Side-chain replacements in a minibinder against an SRPBCC domain-containing protein

The target was an SRPBCC domain-containing protein.

Target sequence: MTANATKRITFERTYTAPLEDVWELWTTKDGIESWWGPEGFSVTVHELDLRAGGLMRYAMTATAPDQVAGMKQAGLPLTSEARLTYSEVTPQRRLGYTTVVDFIQGVAPYDVSTLVELHPNGQAVRMVVTSDAMHSEEWTKRASQGLESQLGKLSKRFQR

Starting binder sequence: MSKREILAILKQELKEEKDPGARKEILFEIARLYLPAEEGETPEEYYQRKADMARKILEAFHNR

Co-folded model of the target and the binder:
Amino acid sequence: MTANATKRITFERTYTAPLEDVWELWTTKDGIESWWGPEGFSVTVHELDLRAGGLMRYAMTATAPDQVAGMKQAGLPLTSEARLTYSEVTPQRRLGYTTVVDFIQGVAPYDVSTLVELHPNGQAVRMVVTSDAMHSEEWTKRASQGLESQLGKLSKRFQR
Amino acid sequence: MSKREILAILKQELKEEKDPGARKEILFEIARLYLPAEEGETPEEYYQRKADMARKILEAFHNR
């Protein structure tokens, strides 16, 4: 089953920040590692080929002590790898990428595409992040909550 | 979205959910992420493996 494109997920925030600073958080090793991934985990970018068709390959490792203890007790791996493929790179304006959801039992693998748009206006940047719906309404709500939480970490970089 | 990110979402749901039946469903969803059915395994055997992992997950992530 393909993703339901009519129920896309959208996150929008406006930051008082230099356009290039927001862009670098999405497109550099140090930038991505500073905010990417779930709370309590660290991210290491292993490959970053910033072009259409290029790959970002990264690892997420549990680092918060309660996360490490919980993962070990449950027999879950401390580190896991993930990847995305860039679909569009328009410097300081648009960044598109696609992930494959292939780990849900009973659901055929499918793509989830995300588009990041940066709209500068004076000293502010309006960031709009739009992502495909997942295979069901329930999972789309979960993904929306996850996206909001993840991007909240990015937003904290600009709180003053 | 990655399997690790899905786990994080389900853990947050488990933290907030108080209904025992709904909590059980969340725990089994986490177990399914990591325990695919094995060839030759009966439905009862698979259920038991998921139940065993669900108990470990509950113990590991309760109040975390």
């Amino acid at each position: 089953m393909t993703a339901n494109a009519t129920k896309r997920i959208t996150f929008e925030r406006t930051y008082t920040a230099p356009l290039e600073d927001v862009w670098e958080l999405w497109t550099t090793k140090d930038g991505i590692e500073s905010w990417w991934g779930p709370e309590g985990f660290s991210v290491t970018v292993h490959e970053l080929d910033l072009r259409a068709g290029g790959l970002m390959r990264y690892a997420m490792t549990a680092t918060a002590p309660d996360q490490v203890a919980g993962m070990k007790q449950a027999g879950l791996p401390l580190t896991s790898e993930a990847r995305l493929t860039y679909s569009e790179v328009t410097p300081q304006r648009r960044l598109g990428y696609t992930t494959v959801v292939d780990f849900i039992q009973g659901v055929a693998p499918y793509d989830v595409s995300t588009l990041v748009e940066l709209h500068p206006n004076g000293q502010a940047v309006r960031m709009v992040v739009t992502s495909d719906a997942m295979h069901s309404e329930e999972w789309t709500k979960r993904a929306s909550q996850g996206l909001e939480s993840q991007l909240g970490k990015l937003s904290k970089r600009f709180q003053r | 979205m990655s399997k690790r990110e899905i786990l994080a979402i389900l853990k947050q749901e488990l933290k907030e959910e108080k209904d025992p039946g709904a909590r059980k469903e969340i725990l089994f969803e986490i177990a399914r992420l990591y325990l695919p059915a094995e060839e030759g395994e009966t439905p009862e055997e698979y259920y038991q493996r998921k139940a065993d992992m669900a108990r470990k997950i509950l113990e590991a992530f309760h109040n975390r």

All structures and changes in binding described here were predicted, not measured.

The first candidate combined Ala37Ser, in a binder loop, with Glu59Ser, in helix 3. The old residues only grazed target Gln105 and Gln73, respectively. By the score it was about level with the starting design, which remained the current lead. Each serine formed a hydrogen bond to its neighboring glutamine, but such bonds may have done little more than replace bonds to water.

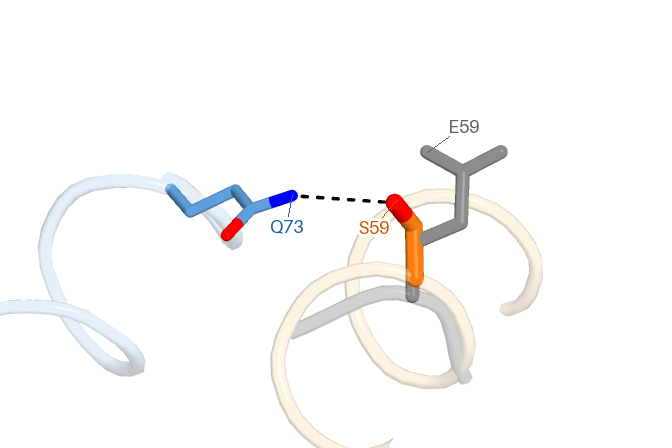
Glu59Ser is shown beside target Gln73, with the old side chain gray, the new one orange and the target blue. Dashes in these pictures mark polar contacts in a single prediction; only those that persist from model to model count as bonds in the text.

Glu13Lys and Glu59Leu came next. In helix 1, binder Glu13 lay against target Arg142 and formed a salt bridge with it, while Glu59 brushed target Gln73. The pair was inferior by the score. No reliable pose emerged, although putting a positive charge where the arginine had a negative partner was a plausible cause.

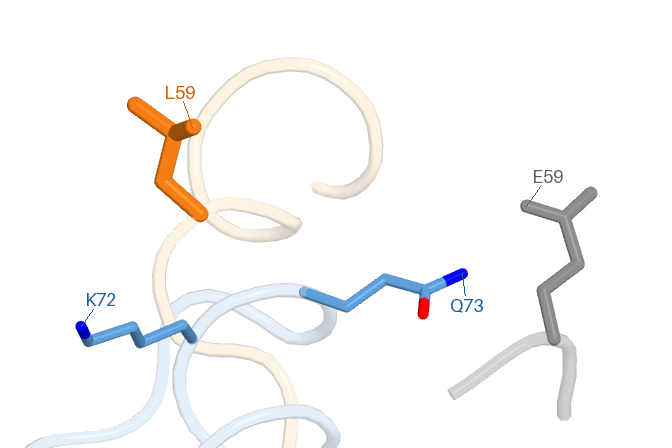
Glu59Leu is overlaid on the earlier design's pose near target Lys72 and Gln73.

Lys3Met and Ile6Arg altered two helix 1 residues that rested on target Phe103, with Ile6 also meeting target Trp139. The score rated this candidate inferior. Its placement was uncertain. A charged arginine may have suited the aromatic patch poorly, but its effect could not be separated from that of the methionine.

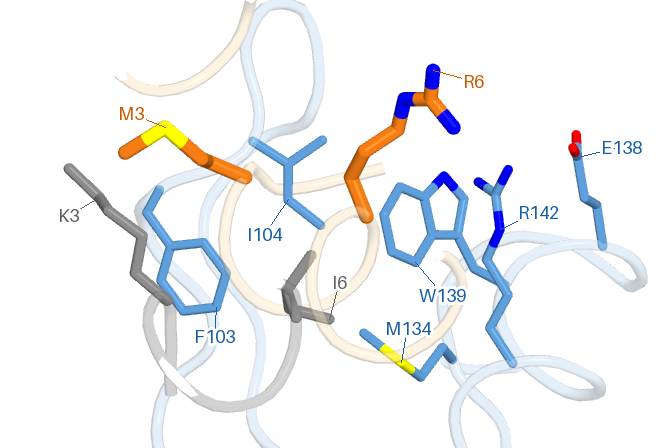
Lys3Met and Ile6Arg are overlaid on the earlier design's pose near target Phe103, Met134 and Trp139.

Glu13Tyr with Glu59His replaced the salt-bridge partner of target Arg142 and the glutamate beside target Gln73. The result was inferior by the score, and its contacts could not be assigned with confidence. Tyrosine can stack against arginine, but it lacks the negative charge that probably mattered here.

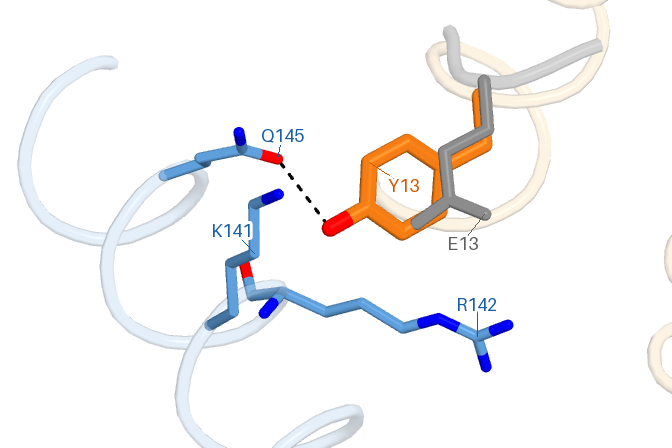
Glu13Tyr is shown with target Lys141, Arg142 and Gln145.

Lys11Leu was paired with Ala37Pro. Binder Lys11, in helix 1, hydrogen-bonded to target Gln67, and Ala37 just reached target Gln105. Superior by the score, this candidate became the current lead, and both replacements were carried forward. Leu11 hardly touched Gln67, whereas Pro37 settled against Gln105, which also gained hydrogen bonds to the backbone of binder Arg32 and Leu35. Proline restricts backbone motion and may have held the loop in a useful shape, though neither replacement was tested alone.

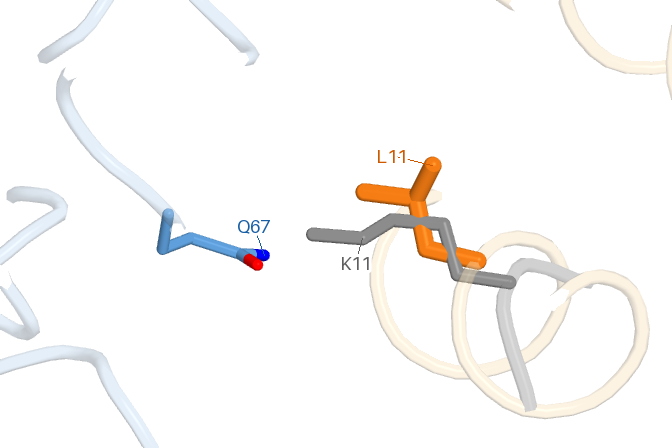
Lys11Leu is shown beside target Gln67.

Ile9Tyr changed a helix 1 residue lying against target Arg142 and Gly146. It proved inferior to the current lead by the score. The tyrosine reached target Pro38 and hydrogen-bonded to target Gln150 and the Gly146 backbone, but it left Arg142, and binder Leu10 lost its contact with target Trp139. The larger ring may have disturbed more packing than its hydrogen bonds repaid.

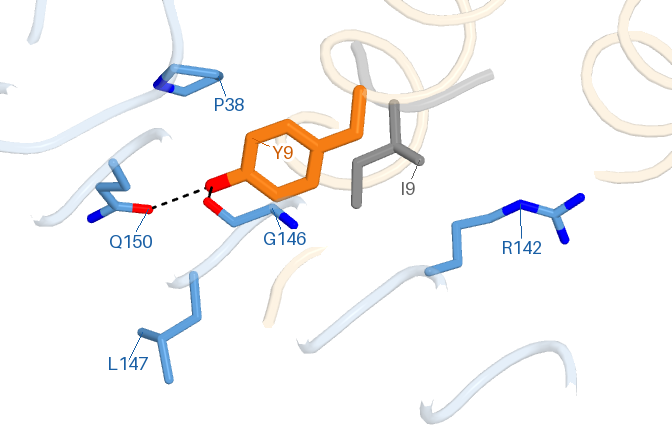
Ile9Tyr is shown among target Pro38, Arg142, Gly146 and Gln150.

Glu13Arg, on its own, reversed the charge of the residue paired with target Arg142. By the score it was far inferior. Two positive side chains now sat close together, while binder Ile9 lost contact with Arg142 and binder Leu10 with target Trp139. Repulsion in place of a salt bridge was the likely reason, and this single replacement gave the clearest evidence for an acidic residue at position 13.

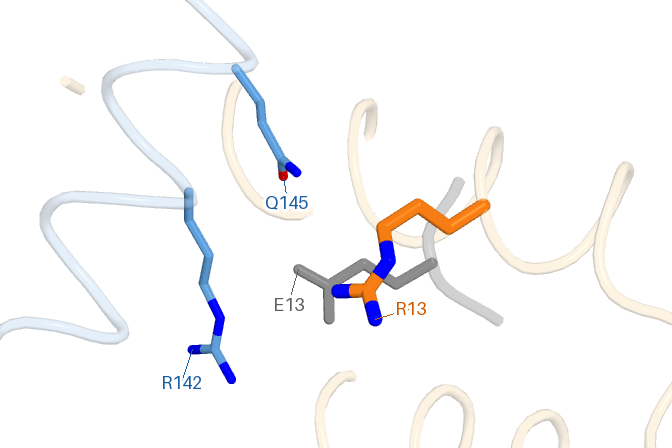
Glu13Arg is shown with target Arg142 and Gln145.

Another candidate joined Glu13Leu to Tyr34Phe. Besides the partner of target Arg142, it changed a loop tyrosine that leaned on target Leu76 and Pro77. It came out far inferior by the score, with no dependable pose. Leucine could not have kept the salt bridge, and any added cost of removing the tyrosine hydroxyl remained unknown.

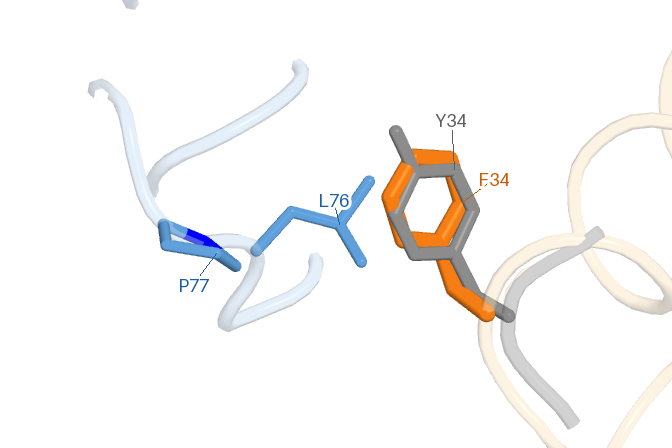
Tyr34Phe is shown beside target Leu76 and Pro77.

Ile57Val and Ala60His both lay in helix 3, where Ile57 skimmed target Ala74 and Ala60 sat against target Gly70 and Gln73. The combination was inferior by the score. Val57 remained a marginal contact, and His60 added target Ala69 and a hydrogen bond to Gln73. Elsewhere, binder Leu7 and Tyr34 lost their contacts with target Leu76 and Pro77, respectively. Glycine lets helices approach closely, so a bulky residue opposite it may have shifted the binder.

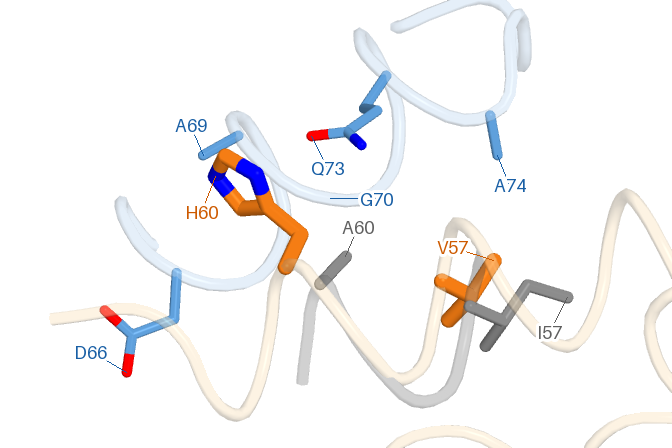
Ala60His and Ile57Val are shown with target Ala69, Gly70, Gln73 and Ala74.

In helix 1, Glu5Met replaced a residue touching target Met60, and Ile6Phe one touching target Phe103 and Trp139. The score was essentially unchanged, and the current lead stayed. Met5 moved to target Pro38, while Phe6 kept both aromatic partners and added target Met134, Arg142 and Ala143. Binder Leu10 and Glu13 lost some packing, so gains and losses may have cancelled.

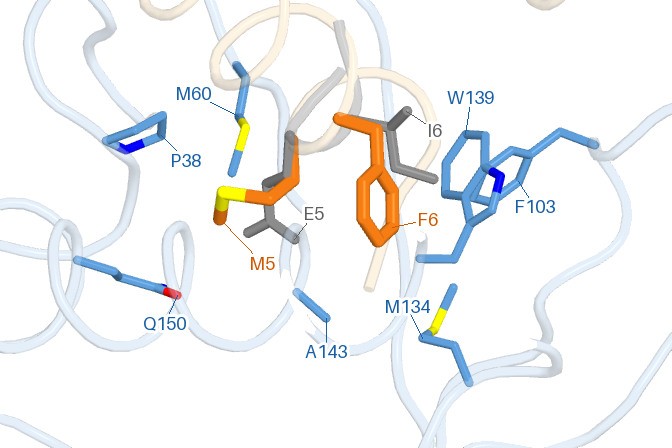
Ile6Phe and Glu5Met are shown among target Pro38, Met60, Phe103, Met134 and Trp139.

Leu35Pro altered a loop residue whose backbone hydrogen-bonded to target Gln105. This candidate was superior by the score and took over as the current lead. Pro35 scarcely met Gln105, and the backbone bond from binder Arg32 disappeared too. However, binder Ala8 and Leu11 gained contacts with target Phe41 and Leu76, respectively. A stiffer loop may have seated helix 1 more favorably, and those bonds to Gln105 appeared dispensable.

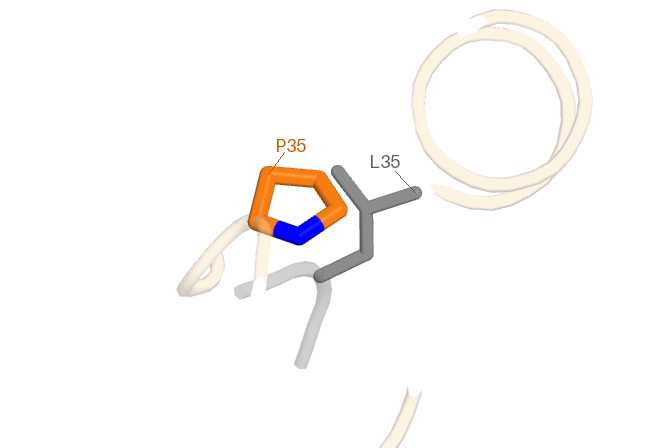
Leu35Pro is shown with no target residue near enough to be drawn.

Lys3Phe and Leu33Glu changed two neighbors of target Phe103, with Leu33, in helix 2, also touching target Ile104. The score marked the pair as far inferior. No trustworthy pose was obtained. Burying a carboxylate against nonpolar side chains would have been costly, although the new ring at position 3 could also have interfered.

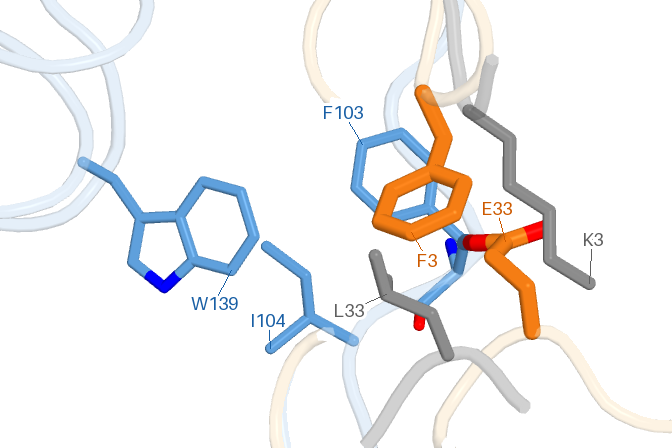
Leu33Glu and Lys3Phe are shown with target Phe103, Ile104 and Trp139.

Leu33Ile was then combined with Phe61Lys. Binder Leu33 met target Phe103 and Ile104, and Phe61, in helix 3, covered target Gly70 and Met71. This candidate was also far inferior by the score and could not be placed reliably. Lysine put a charge at a nonpolar contact, and isoleucine branches closer to the backbone than leucine, so either could have spoiled the fit.

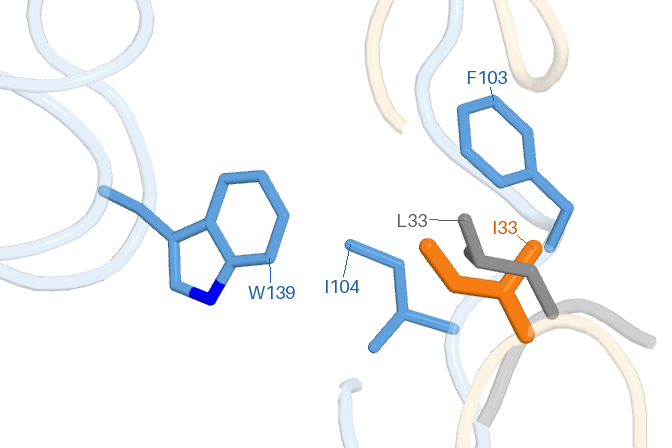
Leu33Ile is shown near target Phe103, Ile104 and Trp139.

Glu29Ile accompanied Glu59Arg. From helix 2, Glu29 touched and hydrogen-bonded to target Trp139, while Glu59 lay at the fringe of target Gln73. By the score, the candidate was inferior. Arg59 stayed peripheral, and Ile29 kept the tryptophan contact without the hydrogen bond. Binder Leu10 also lost its contact with Trp139, suggesting a poorer fit around that ring.

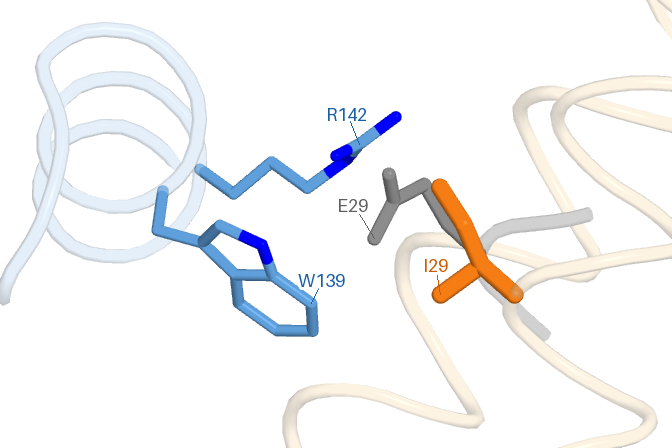
Glu29Ile is shown beside target Trp139 and Arg142.

Ala31Asp changed a helix 2 residue that made only glancing contact with target Gln105. It was far inferior by the score and yielded no reliable pose. The interface contacts did not explain this. Aspartate favors helices much less than alanine does, so damage to the binder's own fold was one possibility.

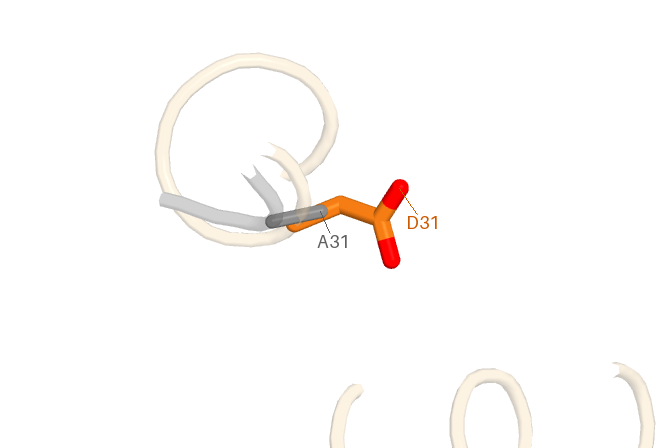
Ala31Asp is shown without target residues, none being close enough to draw.

Ile6Ala and Lys15His were made together in helix 1. Ile6 lay against target Phe103 and Trp139, and Lys15 formed a salt bridge with target Asp66. The pair was superior by the score, and both entered the current lead. His15 gave up the bridge and only brushed target Gln67. Ala6 kept both aromatic contacts, and binder Met1 now reached the same rings. The smaller residue may have made room for Met1, although a contribution from His15 could not be excluded.

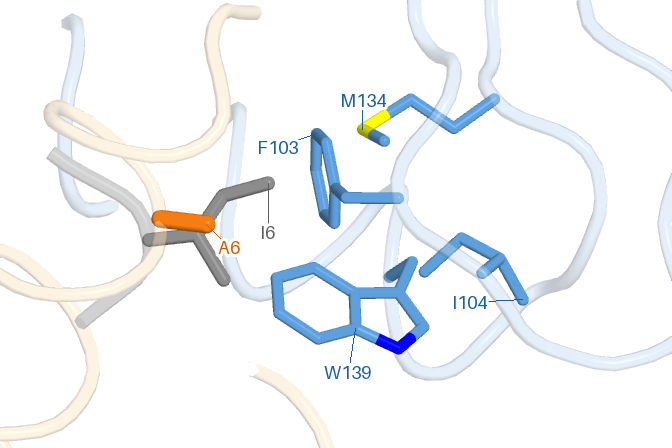
Ile6Ala is shown among target Phe103, Ile104, Met134 and Trp139.

Ile57Leu and Ala60Asn changed helix 3, where both old residues touched target Ala74 and Ala60 also met target Gly70 and Gln73. The outcome was far inferior by the score. Leu57 retained Ala74, but Asn60 lost it, and binder Phe61 parted from target Met71. As with histidine, a larger residue at position 60 may have crowded the helices, though position 57 changed in both candidates.

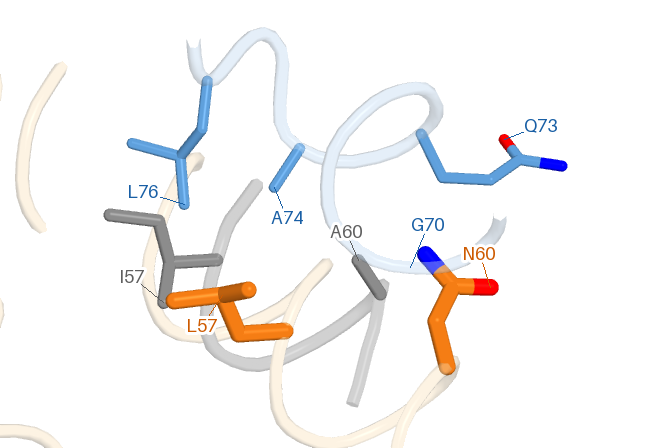
Ala60Asn and Ile57Leu are shown with target Gly70, Gln73, Ala74 and Leu76.

Arg4Ala came with Ala8Ser in helix 1. Arg4 hydrogen-bonded to the backbone of target Met60, Pro77 and Leu78 and lay along Met60, Thr79 and Ser80, while Ala8 touched target Pro38 and Phe41. The candidate was comparable by the score and was not carried forward. Ala4 kept only a contact with Met60, and Ser8 only Phe41. The contacts did not explain this tolerance, but the cost of ordering and desolvating an arginine may have offset its bonds.

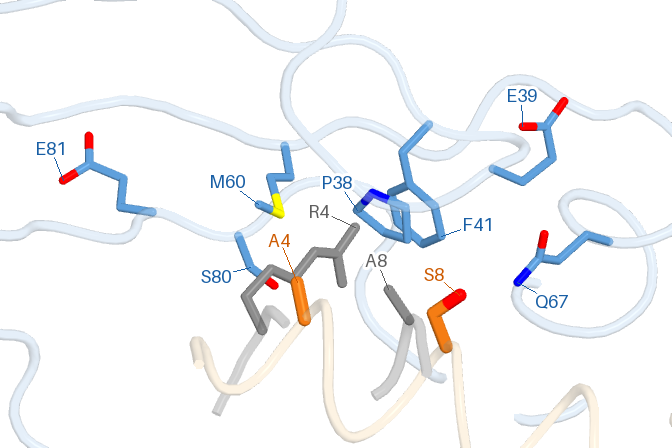
Arg4Ala and Ala8Ser are shown among target Pro38, Phe41, Met60 and Ser80.

Ala6Leu enlarged the helix 1 residue facing target Phe103 and Trp139. By the score it was far inferior to the current lead. Leu6 touched both rings and target Met134, but binder Met1 lost its contacts with the rings, suggesting competition for the same space. Size alone was an incomplete explanation, since phenylalanine, alongside Glu5Met, had earlier matched isoleucine. Shape and the surrounding residues probably mattered too.

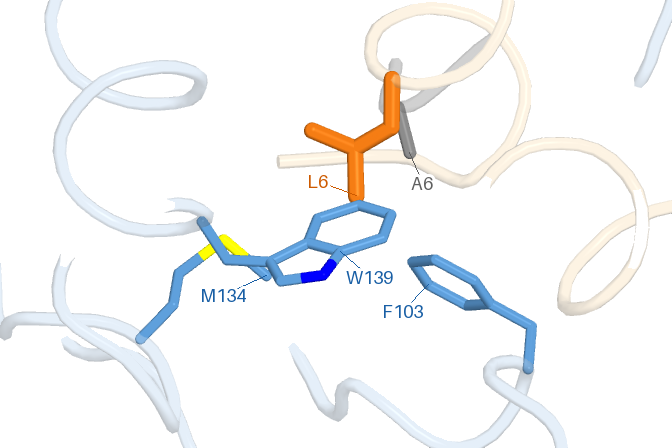
Ala6Leu is shown with target Phe103, Met134 and Trp139.

The best design overall carried Ile6Ala, Lys11Leu, Lys15His, Leu35Pro and Ala37Pro. It was far superior to the starting design by the score, and its interface was predicted with confidence.

Final binder sequence: MSKREALAILLQELHEEKDPGARKEILFEIARLYPPPEEGETPEEYYQRKADMARKILEAFHNR

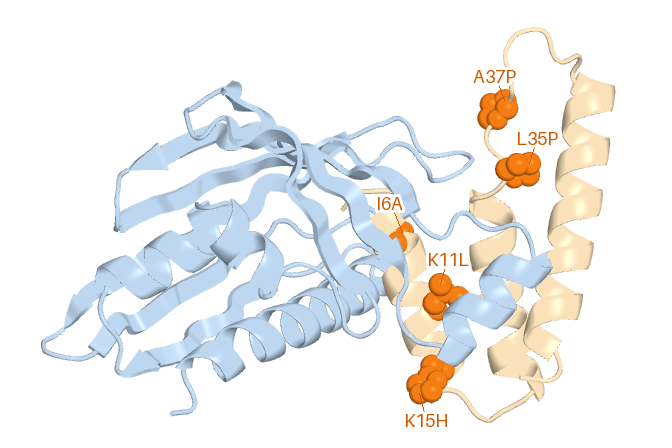
The whole final complex is shown with the target pale blue, the binder pale orange and the side chains that differ from the start as orange spheres.

Against this target, the predictions favored a largely nonpolar helix 1 face with an acidic residue at binder position 13 to pair with target Arg142. Around target Phe103 and Trp139, they favored alanine at binder position 6, with room for Met1 and with Leu10 and Leu33 completing the packing. Isoleucine was preferred to tyrosine at position 9, and binder Leu11 ended up against target Phe41 and Met71. In the binder loop, proline was favored at position 35 and, together with Leu11, at 37. In helix 3, small Ala60 and nonpolar Ile57 and Phe61 suited the target helix from Gly70 to Ala74, although that evidence came from paired replacements.

The predictions disfavored removing or reversing the charge at binder position 13, leucine at 6 and aspartate at 31. Less directly, they argued against charges at 6, 33 or 61 and larger polar residues at 60. Extra hydrogen bonds were a poor guide to predicted binding, which appeared to depend more on complementary charge, close nonpolar fit and a well-shaped loop.